# A VHH on a bacterial four-helix bundle: reading the interface trial by trial

The target today is a bacterial four-helix bundle protein; the sequence may be just one domain of it.

Target sequence: MKDFRELKCWQACRELQLFVVKKVVPLLPKEEKYRLVDQIVRAARSTTANIAEGYGRYHYLDNAKFCSNSRGSSYEVLDRLQAARDEELISEETFKEGEVLVWDAVKITNGYMNYLKKAKDPNA

The binder is a nanobody, a single antibody domain.

Starting binder sequence: QVQLQESGGGLVQAGGSLRLSCAASGNSISNYSMGWYRQAPGKEREFVAAISILGSTLYADSVKGRFTISRDNAKNTVYLQMNSLKPEDTAVYYCASGAGEYWGQGTQVTVSS

Modelled complex:
């Protein structure tokens, strides 16, 4: 079985996850620990986790369904970043850095899903 | 595992230009968003520019129209073209992955009046 860590969509999601954990969370006040921090970290970790789980599925279309869930989690990260910006917890530039990473994760995941949906599934 | 090394810094007069290079080794940067950050003495490190995996660019307001970030994935290198330099651009410039996982050692840029 090929290693899911070689997938470009997983790598883009990993970049997003690390950005959230290493750059965004330290900027958030401690009182947000059970609210915004919890929400954005869960969403960010779901982006990579769903790619990995889909990769373990036997059928390409099952894989694509998990990739769709990963994409949904990427948009949830964007929404939580927007909330952080609107509440002035992060700078406009930090928000824009995150937005670019979300956009990359979504587009690369879309490309992988398109491949999975169009390719002849050797396991069908 | 990516190692980043900046080069191209130096002393330049106001209004001048410099081109910084960030050479990567150990792995391809084609899978990373990359950025430039800078830190003046006694100040916090600040964002300068970023380029996404797909090539979209983002700039700090203070450098828009003067600086251009680019990447050459075949050479595993990121560039920062700095034009119309001002004394306030004086800083150590760092190349980094967008997630902040990998950082270079920095290169000094000094802009004299």
């Amino acid at each position: 079985m090929k290693d899911f860590r070689e997938l470009k969509c997983w790598q883009a999601c990993r970049e997003l996850q690390l950005f959230v954990v290493k750059k965004v969370v330290p900027l958030l006040p401690k009182e947000e620990k059970y609210r915004l921090v919890d929400q954005i970290v869960r969403a960010a970790r779901s982006t990579t986790a769903n790619i990995a789980e889909g990769y373990g599925r036997y059928h390409y279309l099952d894989n694509a369904k998990f990739c769709s869930n990963s994409r949904g989690s990427s948009y949830e990260v964007l929404d939580r970043l927007q909330a952080a910006r609107d509440e002035e917890l992060i700078s406009e530039e930090t928000f824009k850095e995150g937005e670019v990473l979300v956009w990359d994760a979504v587009k690369i995941t879309n490309g992988y899903m398109n491949y999975l949906k169009k390719a002849k599934d050797p396991n069908a | 595992q990516v190692q980043l090394q900046e080069s191209g810094g130096g002393l330049v007069q106001a209004g001048g230009s410099l081109r910084l290079s960030c050479a990567a080794s150990g792995n391809s940067i084609s899978n990373y968003s990359m950025g430039w950050y800078r830190q003046a003495p006694g100040k916090e490190r600040e964002f300068v520019a970023a380029i996404s995996i797909l090539g979209s660019t983002l700039y700090a307001d203070s450098v828009k129209g003067r600086f251009t970030i680019s990447r050459d994935n075949a050479k595993n290198t990121v560039y920062l073209q700095m034009n119309s330099l001002k004394p306030e651009d004086t800083a150590v410039y760092y190349c980094a992955s967008g997630a902040g996982e990998y950082w270079g050692q920095g290169t000094q840029v000094t802009v004299s009046s």

Numbering is sequential along each chain. The structures and the verdicts on binding are all computed, and no experiment stands behind them.

The site is a helical surface rich in charge. Target acids E6, E15, E93, E97 and D104 sit among the bases K8, R14, K22, K23, K96 and K107, with greasy patches around A12, L18, F19, V100 and I108. In the starting model, the binder's CDR1 residue N31 hydrogen-bonds to K8 and Q11, and Y32 lies against E15. In CDR2, S52 hydrogen-bonds to D104, I53 and L54 cover I108, and L58 rests on K96 and E97. In CDR3, the backbones of G98 and A99 hydrogen-bond to K23 and E15, while E101 pairs with R14. Framework residues Y37 and F47 reach the E93/E97 side.

Each replacement is made on the best design so far. What does each one do?

## Trial 1: G100K

We replace G100, in CDR3, with lysine, and this is expected to reduce affinity. The glycine makes only marginal contact with target K23. The model gives no reliable placement for the lysine, so its contacts can't be read. One plausible reason is that a long, positive side chain is unwelcome beside a target lysine. The starting design stays.

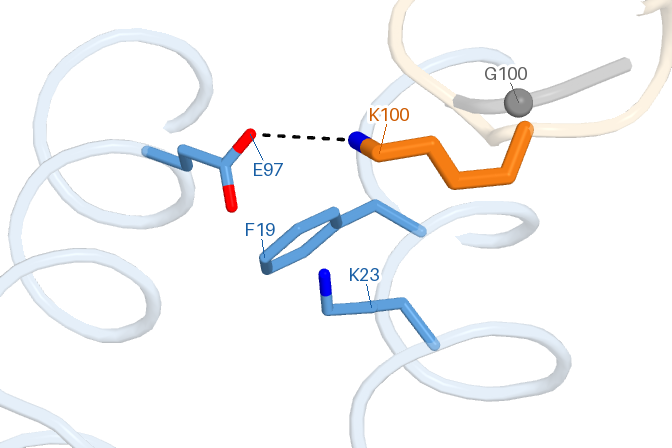
Close-up of G100K with target residues F19, K23 and E97; the old side chain is gray, the new one orange and the target's residues blue. These views use one predicted model apiece and draw its polar contacts as dashes; only those that persist from model to model count as bonds in the text.

## Trial 2: I53F/L58S

Two CDR2 positions change together, I53 to phenylalanine and L58 to serine. The pair is expected to reduce affinity, so it is not carried forward. I53 had covered target A12 and I108, with its backbone hydrogen-bonded to D104; L58 had rested on K96 and E97. Neither new residue is placed reliably. Serine offers less greasy surface than leucine, which may contribute, but the pair cannot tell us which replacement matters.

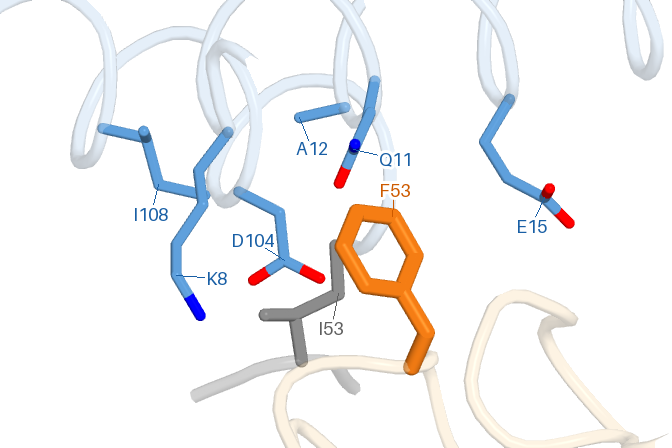
Close-up of I53F with target residues K8, Q11, A12, E15, D104 and I108.

## Trial 3: I53V

Now I53 changes alone, to valine. Affinity is again expected to fall, and the starting design remains the best so far. The isoleucine fills space against A12 and I108; valine is equally greasy but smaller, so it may fill that space less well. That is an inference from size only, because the modelled valine has no dependable position.

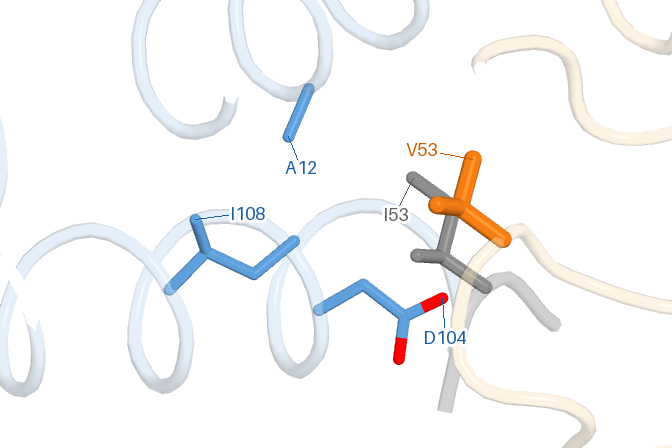
Close-up of I53V with target residues A12, D104 and I108.

## Trial 4: G98S

At G98 in CDR3 we put serine, and this is expected to enhance affinity greatly. It becomes the best design so far. The backbone hydrogen bond to target K23 survives. Elsewhere, L54 gains a backbone hydrogen bond to D104, and A99 now reaches F19 as well as L18. Those gains fit the improvement, but the serine side chain has no target contact of its own, so its direct contribution stays unexplained.

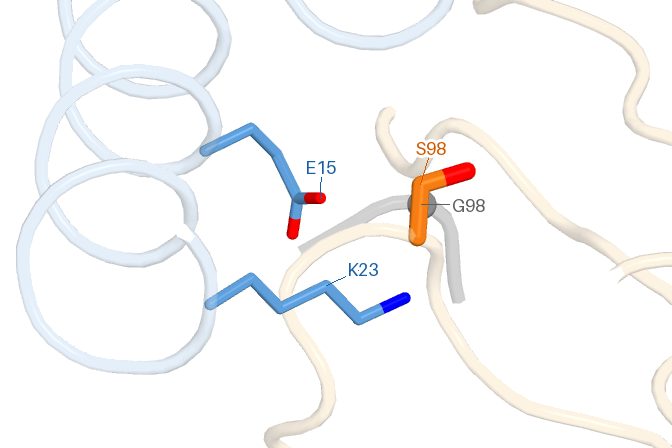
Close-up of G98S with target residues E15 and K23.

## Trial 5: S52A

S52, in CDR2, becomes alanine. The expected result is a large reduction in affinity, and S98 goes forward without this change. S52 had hydrogen-bonded to D104; A52 only grazes D104 and V100. Alanine has no hydroxyl, so losing that polar contact is a likely reason. A99 also loses its contact with F19.

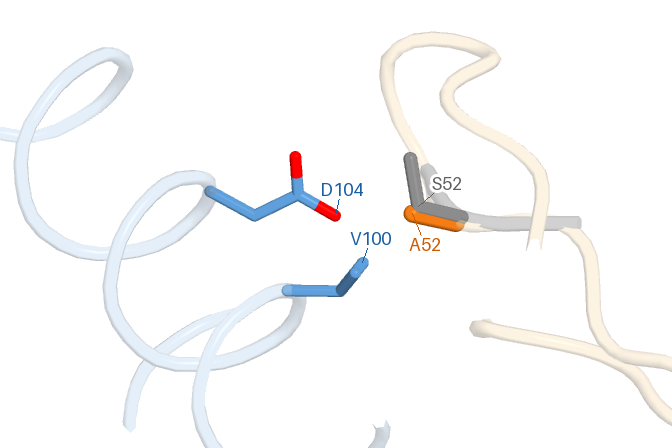
Close-up of S52A with target residues V100 and D104.

## Trial 6: S33A/A99V

This double replacement puts alanine at S33 in CDR1 and valine at A99 in CDR3. Together they are expected to reduce affinity greatly, and they are dropped. Before the change, S33 sits at the edge of E15 and L101, while A99 lies against L18 and F19. The model cannot settle either new side chain, so the contacts neither explain the fall nor divide the blame.

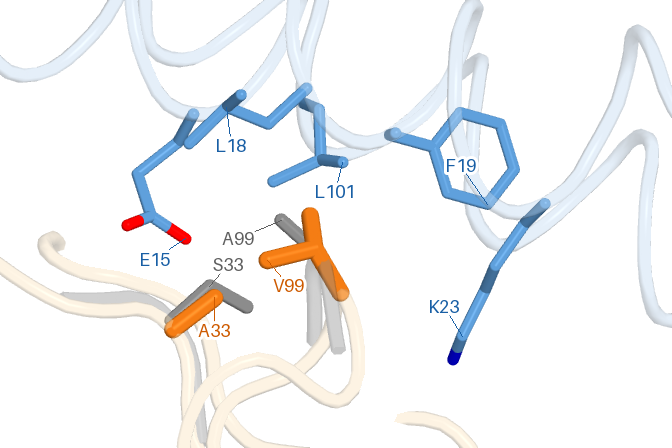
Close-up of A99V and S33A with target residues E15, L18, F19, K23 and L101.

## Trial 7: Y32N/A99V

Valine returns at position 99, this time with asparagine replacing Y32 in CDR1. The combination is expected to reduce affinity, so the best design so far is unchanged. Locally it looks respectable: N32 hydrogen-bonds to E15, V99 keeps L18 and F19, and the backbone of S33 gains a hydrogen bond to E15. Against that, framework Y37 loses its hydrogen bond to E97. That lost polar contact may matter, though the two replacements cannot be separated.

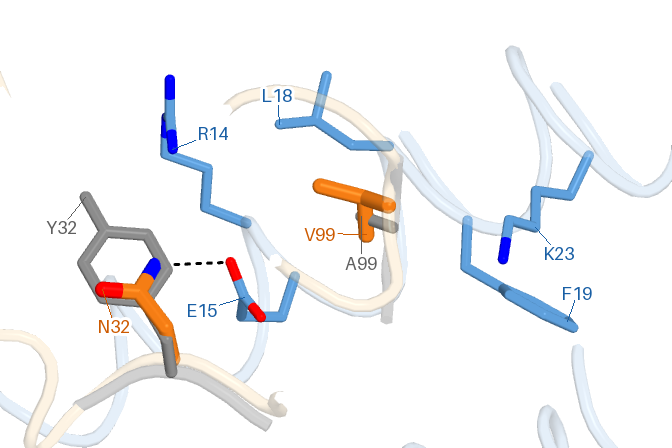
Close-up of A99V and Y32N with target residues R14, E15, L18, F19 and K23.

## Trial 8: N31R

Here N31, in CDR1, gives way to arginine. This is expected to enhance affinity, and R31 joins S98 in the best design so far. The asparagine's hydrogen bond to Q11 goes, but contact with Q11 remains, and arginine forms a salt bridge with target E6. Opposite charges offer a sensible reason for the gain. The backbone of S33 also picks up a hydrogen bond to E15.

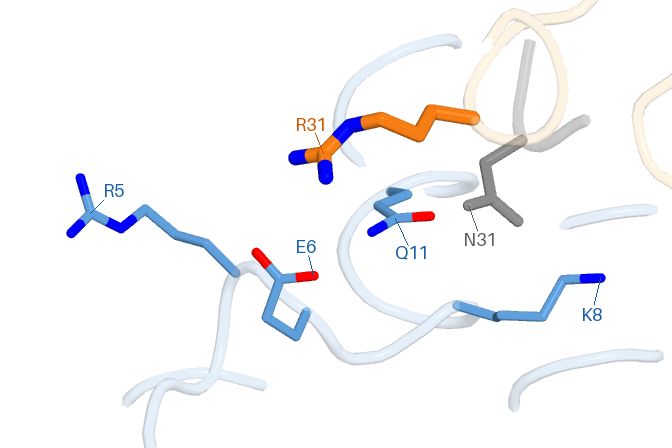
Close-up of N31R with target residues R5, E6, K8 and Q11.

## Trial 9: A99Y

What if A99, in CDR3, becomes a large aromatic? Tyrosine here is expected to reduce affinity, and alanine stays. Y99 holds on to F19 and adds L101, but gives up L18. Around it, Y37 loses hydrogen bonds to K23 and E97, and F47 loses E97, outweighing new contacts from S33 and I53. The likely problem is bulk: the larger side chain seems to disturb its neighbours.

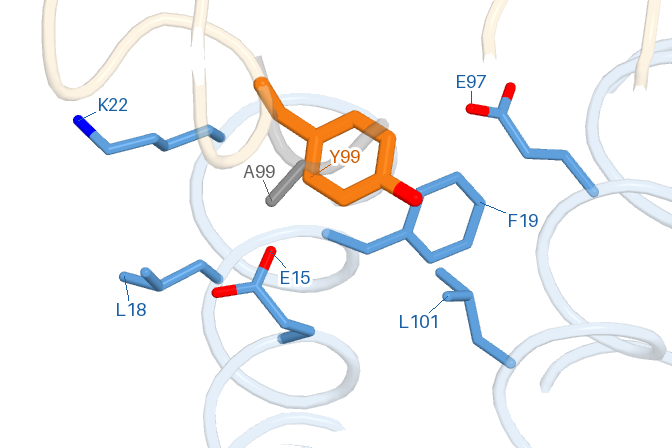
Close-up of A99Y with target residues E15, L18, F19, K22, E97 and L101.

## Trial 10: S33T

A small step in CDR1 takes S33 to threonine. It is expected to reduce affinity, and we keep serine. Oddly, T33 itself does more: it retains the backbone hydrogen bond to E15, adds one from its side chain, and packs there too. The costs lie elsewhere, with hydrogen bonds lost from Y37 to E97, from the I53 backbone to D104, and from the S98 backbone to K23. Threonine's extra size may drive that trade.

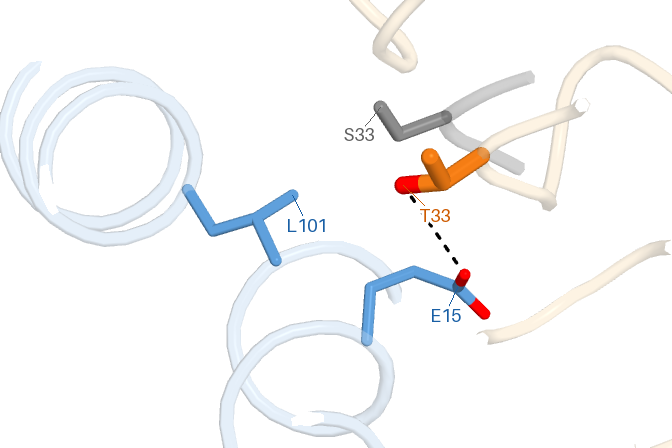
Close-up of S33T with target residues E15 and L101.

## Trial 11: I53L

Back in CDR2, I53 becomes leucine. Lower affinity is expected, so isoleucine is retained. Yet the listed contacts are identical: A12 and I108 are covered, and the backbone hydrogen bond to D104 persists. The contacts do not explain this result.

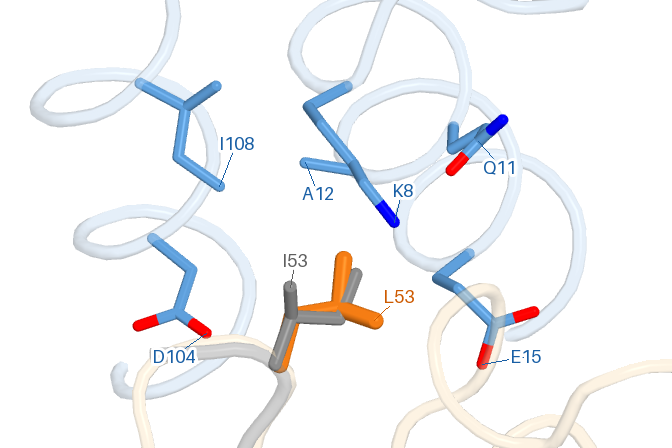
Close-up of I53L with target residues K8, Q11, A12, E15, D104 and I108.

## Trial 12: Y32K/I53H

Lysine replaces Y32 in CDR1, and histidine replaces I53 in CDR2. Affinity is expected to drop sharply, and neither change is kept. Y32 had lain against E15, and I53 against A12 and I108. Histidine is more polar than isoleucine, a poor match for that greasy patch, but with no reliable placement for either residue this remains a guess about one half of a pair.

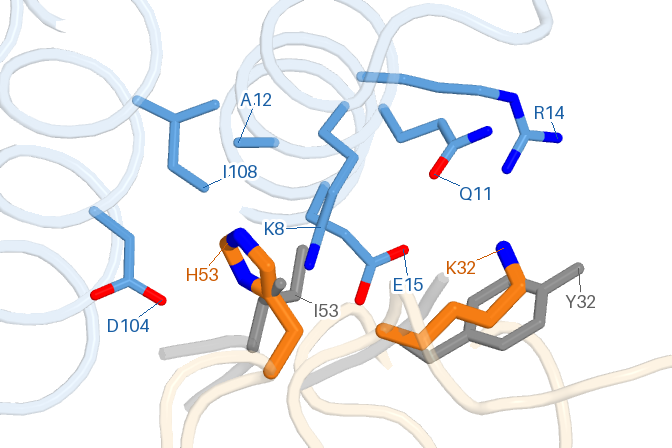
I53H and Y32K laid onto the earlier design's pose, with target residues K8, Q11, A12, R14, E15, D104 and I108.

## Trial 13: Y32L/I53H

The same histidine now comes with leucine at Y32. Again the expected loss of affinity is large, and the best design so far stands. The whole binding pose shifts. L32 finds no lasting target contact, and H53 merely brushes E15, leaving A12 and I108. R31 also parts from Q11, and Y37 and F47 lose E97; a new S56 hydrogen bond to D104 does not compensate. Polar histidine may again suit the greasy patch badly, but the blame cannot be assigned.

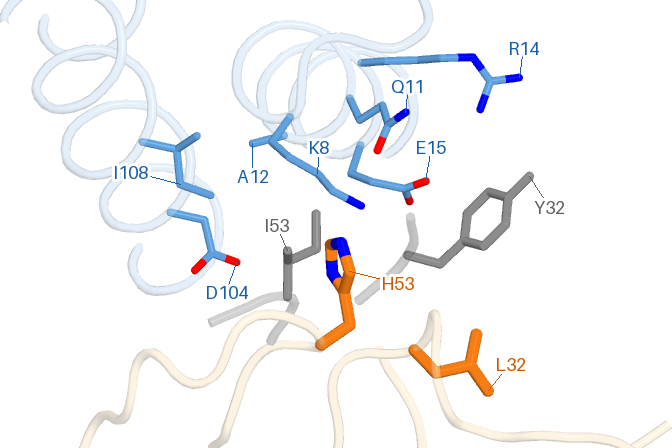
Close-up of I53H and Y32L with target residues K8, Q11, A12, R14, E15, D104 and I108.

## Trial 14: S33T/S56L

Threonine at S33 is paired with leucine at S56 in CDR2. The two are expected to reduce affinity greatly, and both are set aside. T33 keeps its backbone hydrogen bond to E15 and touches L101, while L56 swaps a slight contact with D104 for packing on V100. The S98 backbone loses K23, which may weaken the CDR3 side. S33T alone also did poorly, but the share due to L56 is unknown.

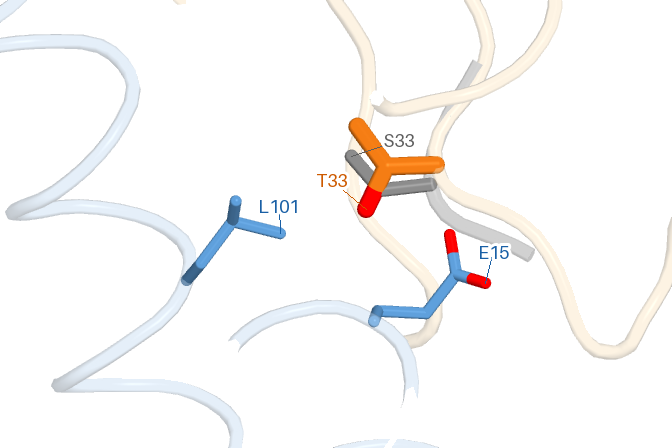
Close-up of S33T with target residues E15 and L101.

## Trial 15: I53V

Valine at I53 gets a second look, now with S98 and R31 in place. The expected loss of affinity is large this time, and I53 stays. Once more the valine has no trustworthy position. Its smaller size remains the simplest inference, since isoleucine still covers A12 and I108 in this background.

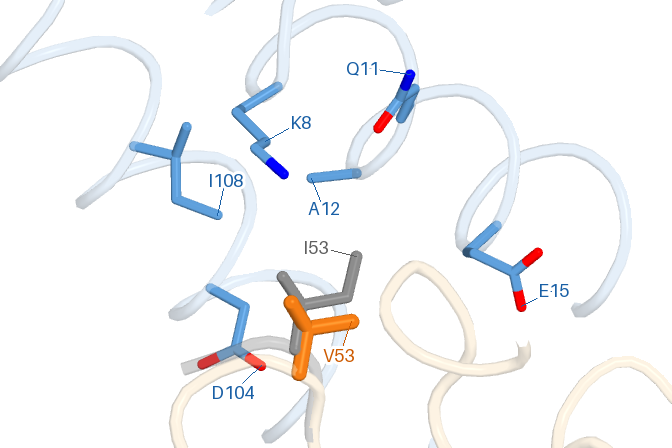
Close-up of I53V with target residues K8, Q11, A12, E15, D104 and I108.

## Trial 16: G100S

G100 in CDR3 becomes serine, a far smaller change than lysine. Even so, affinity is expected to fall greatly, and glycine is kept. S100 has only slight contact with K23. Nearby, S98 trades its backbone hydrogen bond to K23 for a hydrogen bond to E15. Any side chain at 100 may be too much bulk here, an inference that also fits the lysine result.

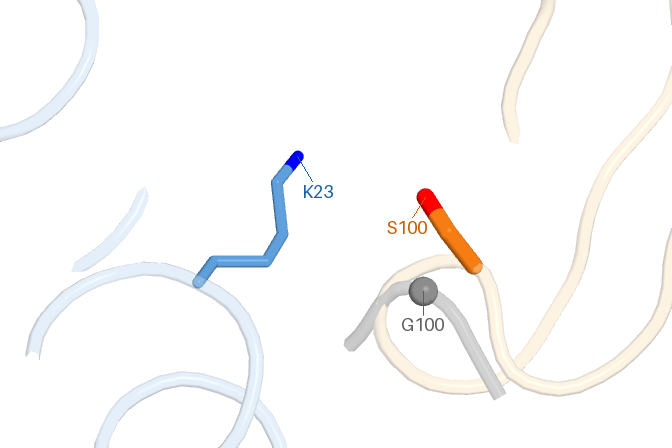
Close-up of G100S with target residue K23.

## Trial 17: L58D

At L58, in CDR2, we try aspartate. This is expected to reduce affinity greatly, and leucine remains. L58 packs against K96 and E97. An acid could in principle attract K96, but it would also meet the like charge of E97 and lose leucine's greasy surface. That is a plausible reading only, as D58 is not placed with confidence.

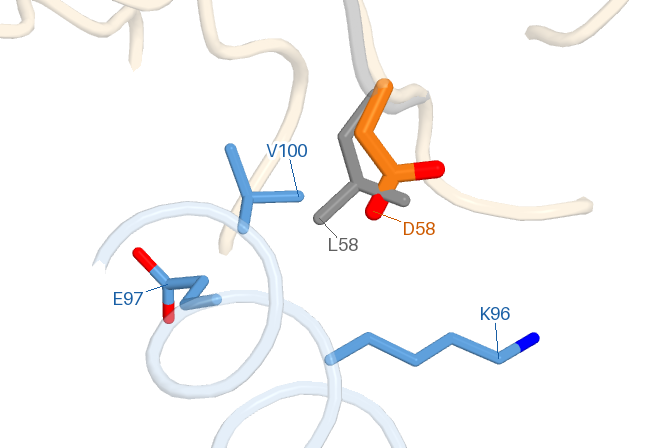
L58D laid onto the earlier design's pose, with target residues K96, E97 and V100.

## Trial 18: Y32K/L54I

Lysine is back at Y32, now alongside isoleucine at L54 in CDR2. The pair is expected to enhance affinity, and both replacements enter the best design so far. K32 forms a salt bridge with E15, a sensible charge match despite nearby R14. I54 keeps D104 and I108 but gives up K107 and its backbone hydrogen bond to D104. S56 gains a hydrogen bond to D104, while E101 loses its salt bridge with R14. The pair succeeds in the model as a pair; neither half is isolated.

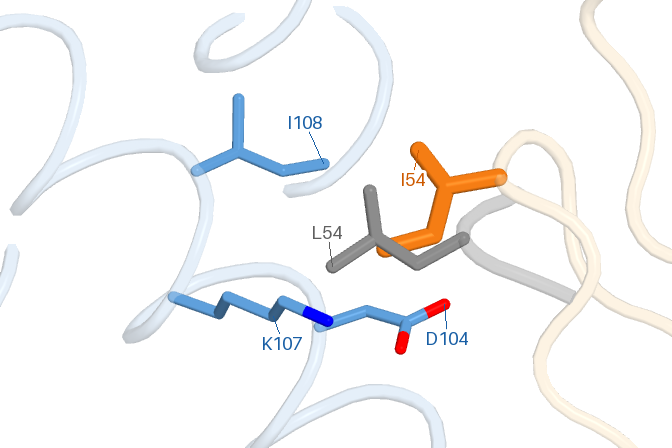
Close-up of L54I with target residues D104, K107 and I108.

## The overall best

The overall best carries N31R, Y32K, L54I and G98S, and is expected to bind with far higher affinity than the start.

Final binder sequence: QVQLQESGGGLVQAGGSLRLSCAASGNSISRKSMGWYRQAPGKEREFVAAISIIGSTLYADSVKGRFTISRDNAKNTVYLQMNSLKPEDTAVYYCASSAGEYWGQGTQVTVSS

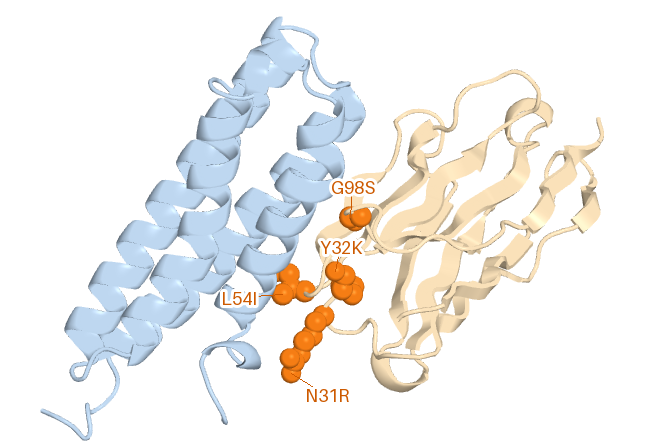
The whole final complex, with the target pale blue, the binder pale orange, and the side chains that differ from the start as orange spheres.

## What this target wants from a binder

The predictions favor positive charge from CDR1 toward the target's acids. R31 meets E6, with a gain seen on its own. K32 meets E15, but it improves the design only alongside I54 and fails alongside H53, so its own value is unsettled. S33 is best left as serine: threonine is unfavorable alone, and alanine was tried only in a losing pair.

In CDR2, the predictions favor a small hydroxyl at S52 facing D104 and isoleucine at 53 over A12. Valine and leucine both fall short there; phenylalanine and histidine appear only in losing pairs. Position 54 wants a greasy side chain near I108, with isoleucine acceptable beside K32. Keep leucine at 58 against K96, E97 and V100, and avoid aspartate. S56 is worth keeping for its hydrogen bond to D104, though leucine there was never tested alone.

In CDR3, serine at 98 is strongly favored, with its backbone held to K23. Position 99 should stay small near L18: tyrosine is unfavorable, and valine has lost only in company. Glycine at 100 should be left alone. Finally, watch framework Y37 and F47, which were never changed themselves: their contacts with E97 disappear in several losing designs, a useful warning that a replacement can look good locally and still cost the interface elsewhere.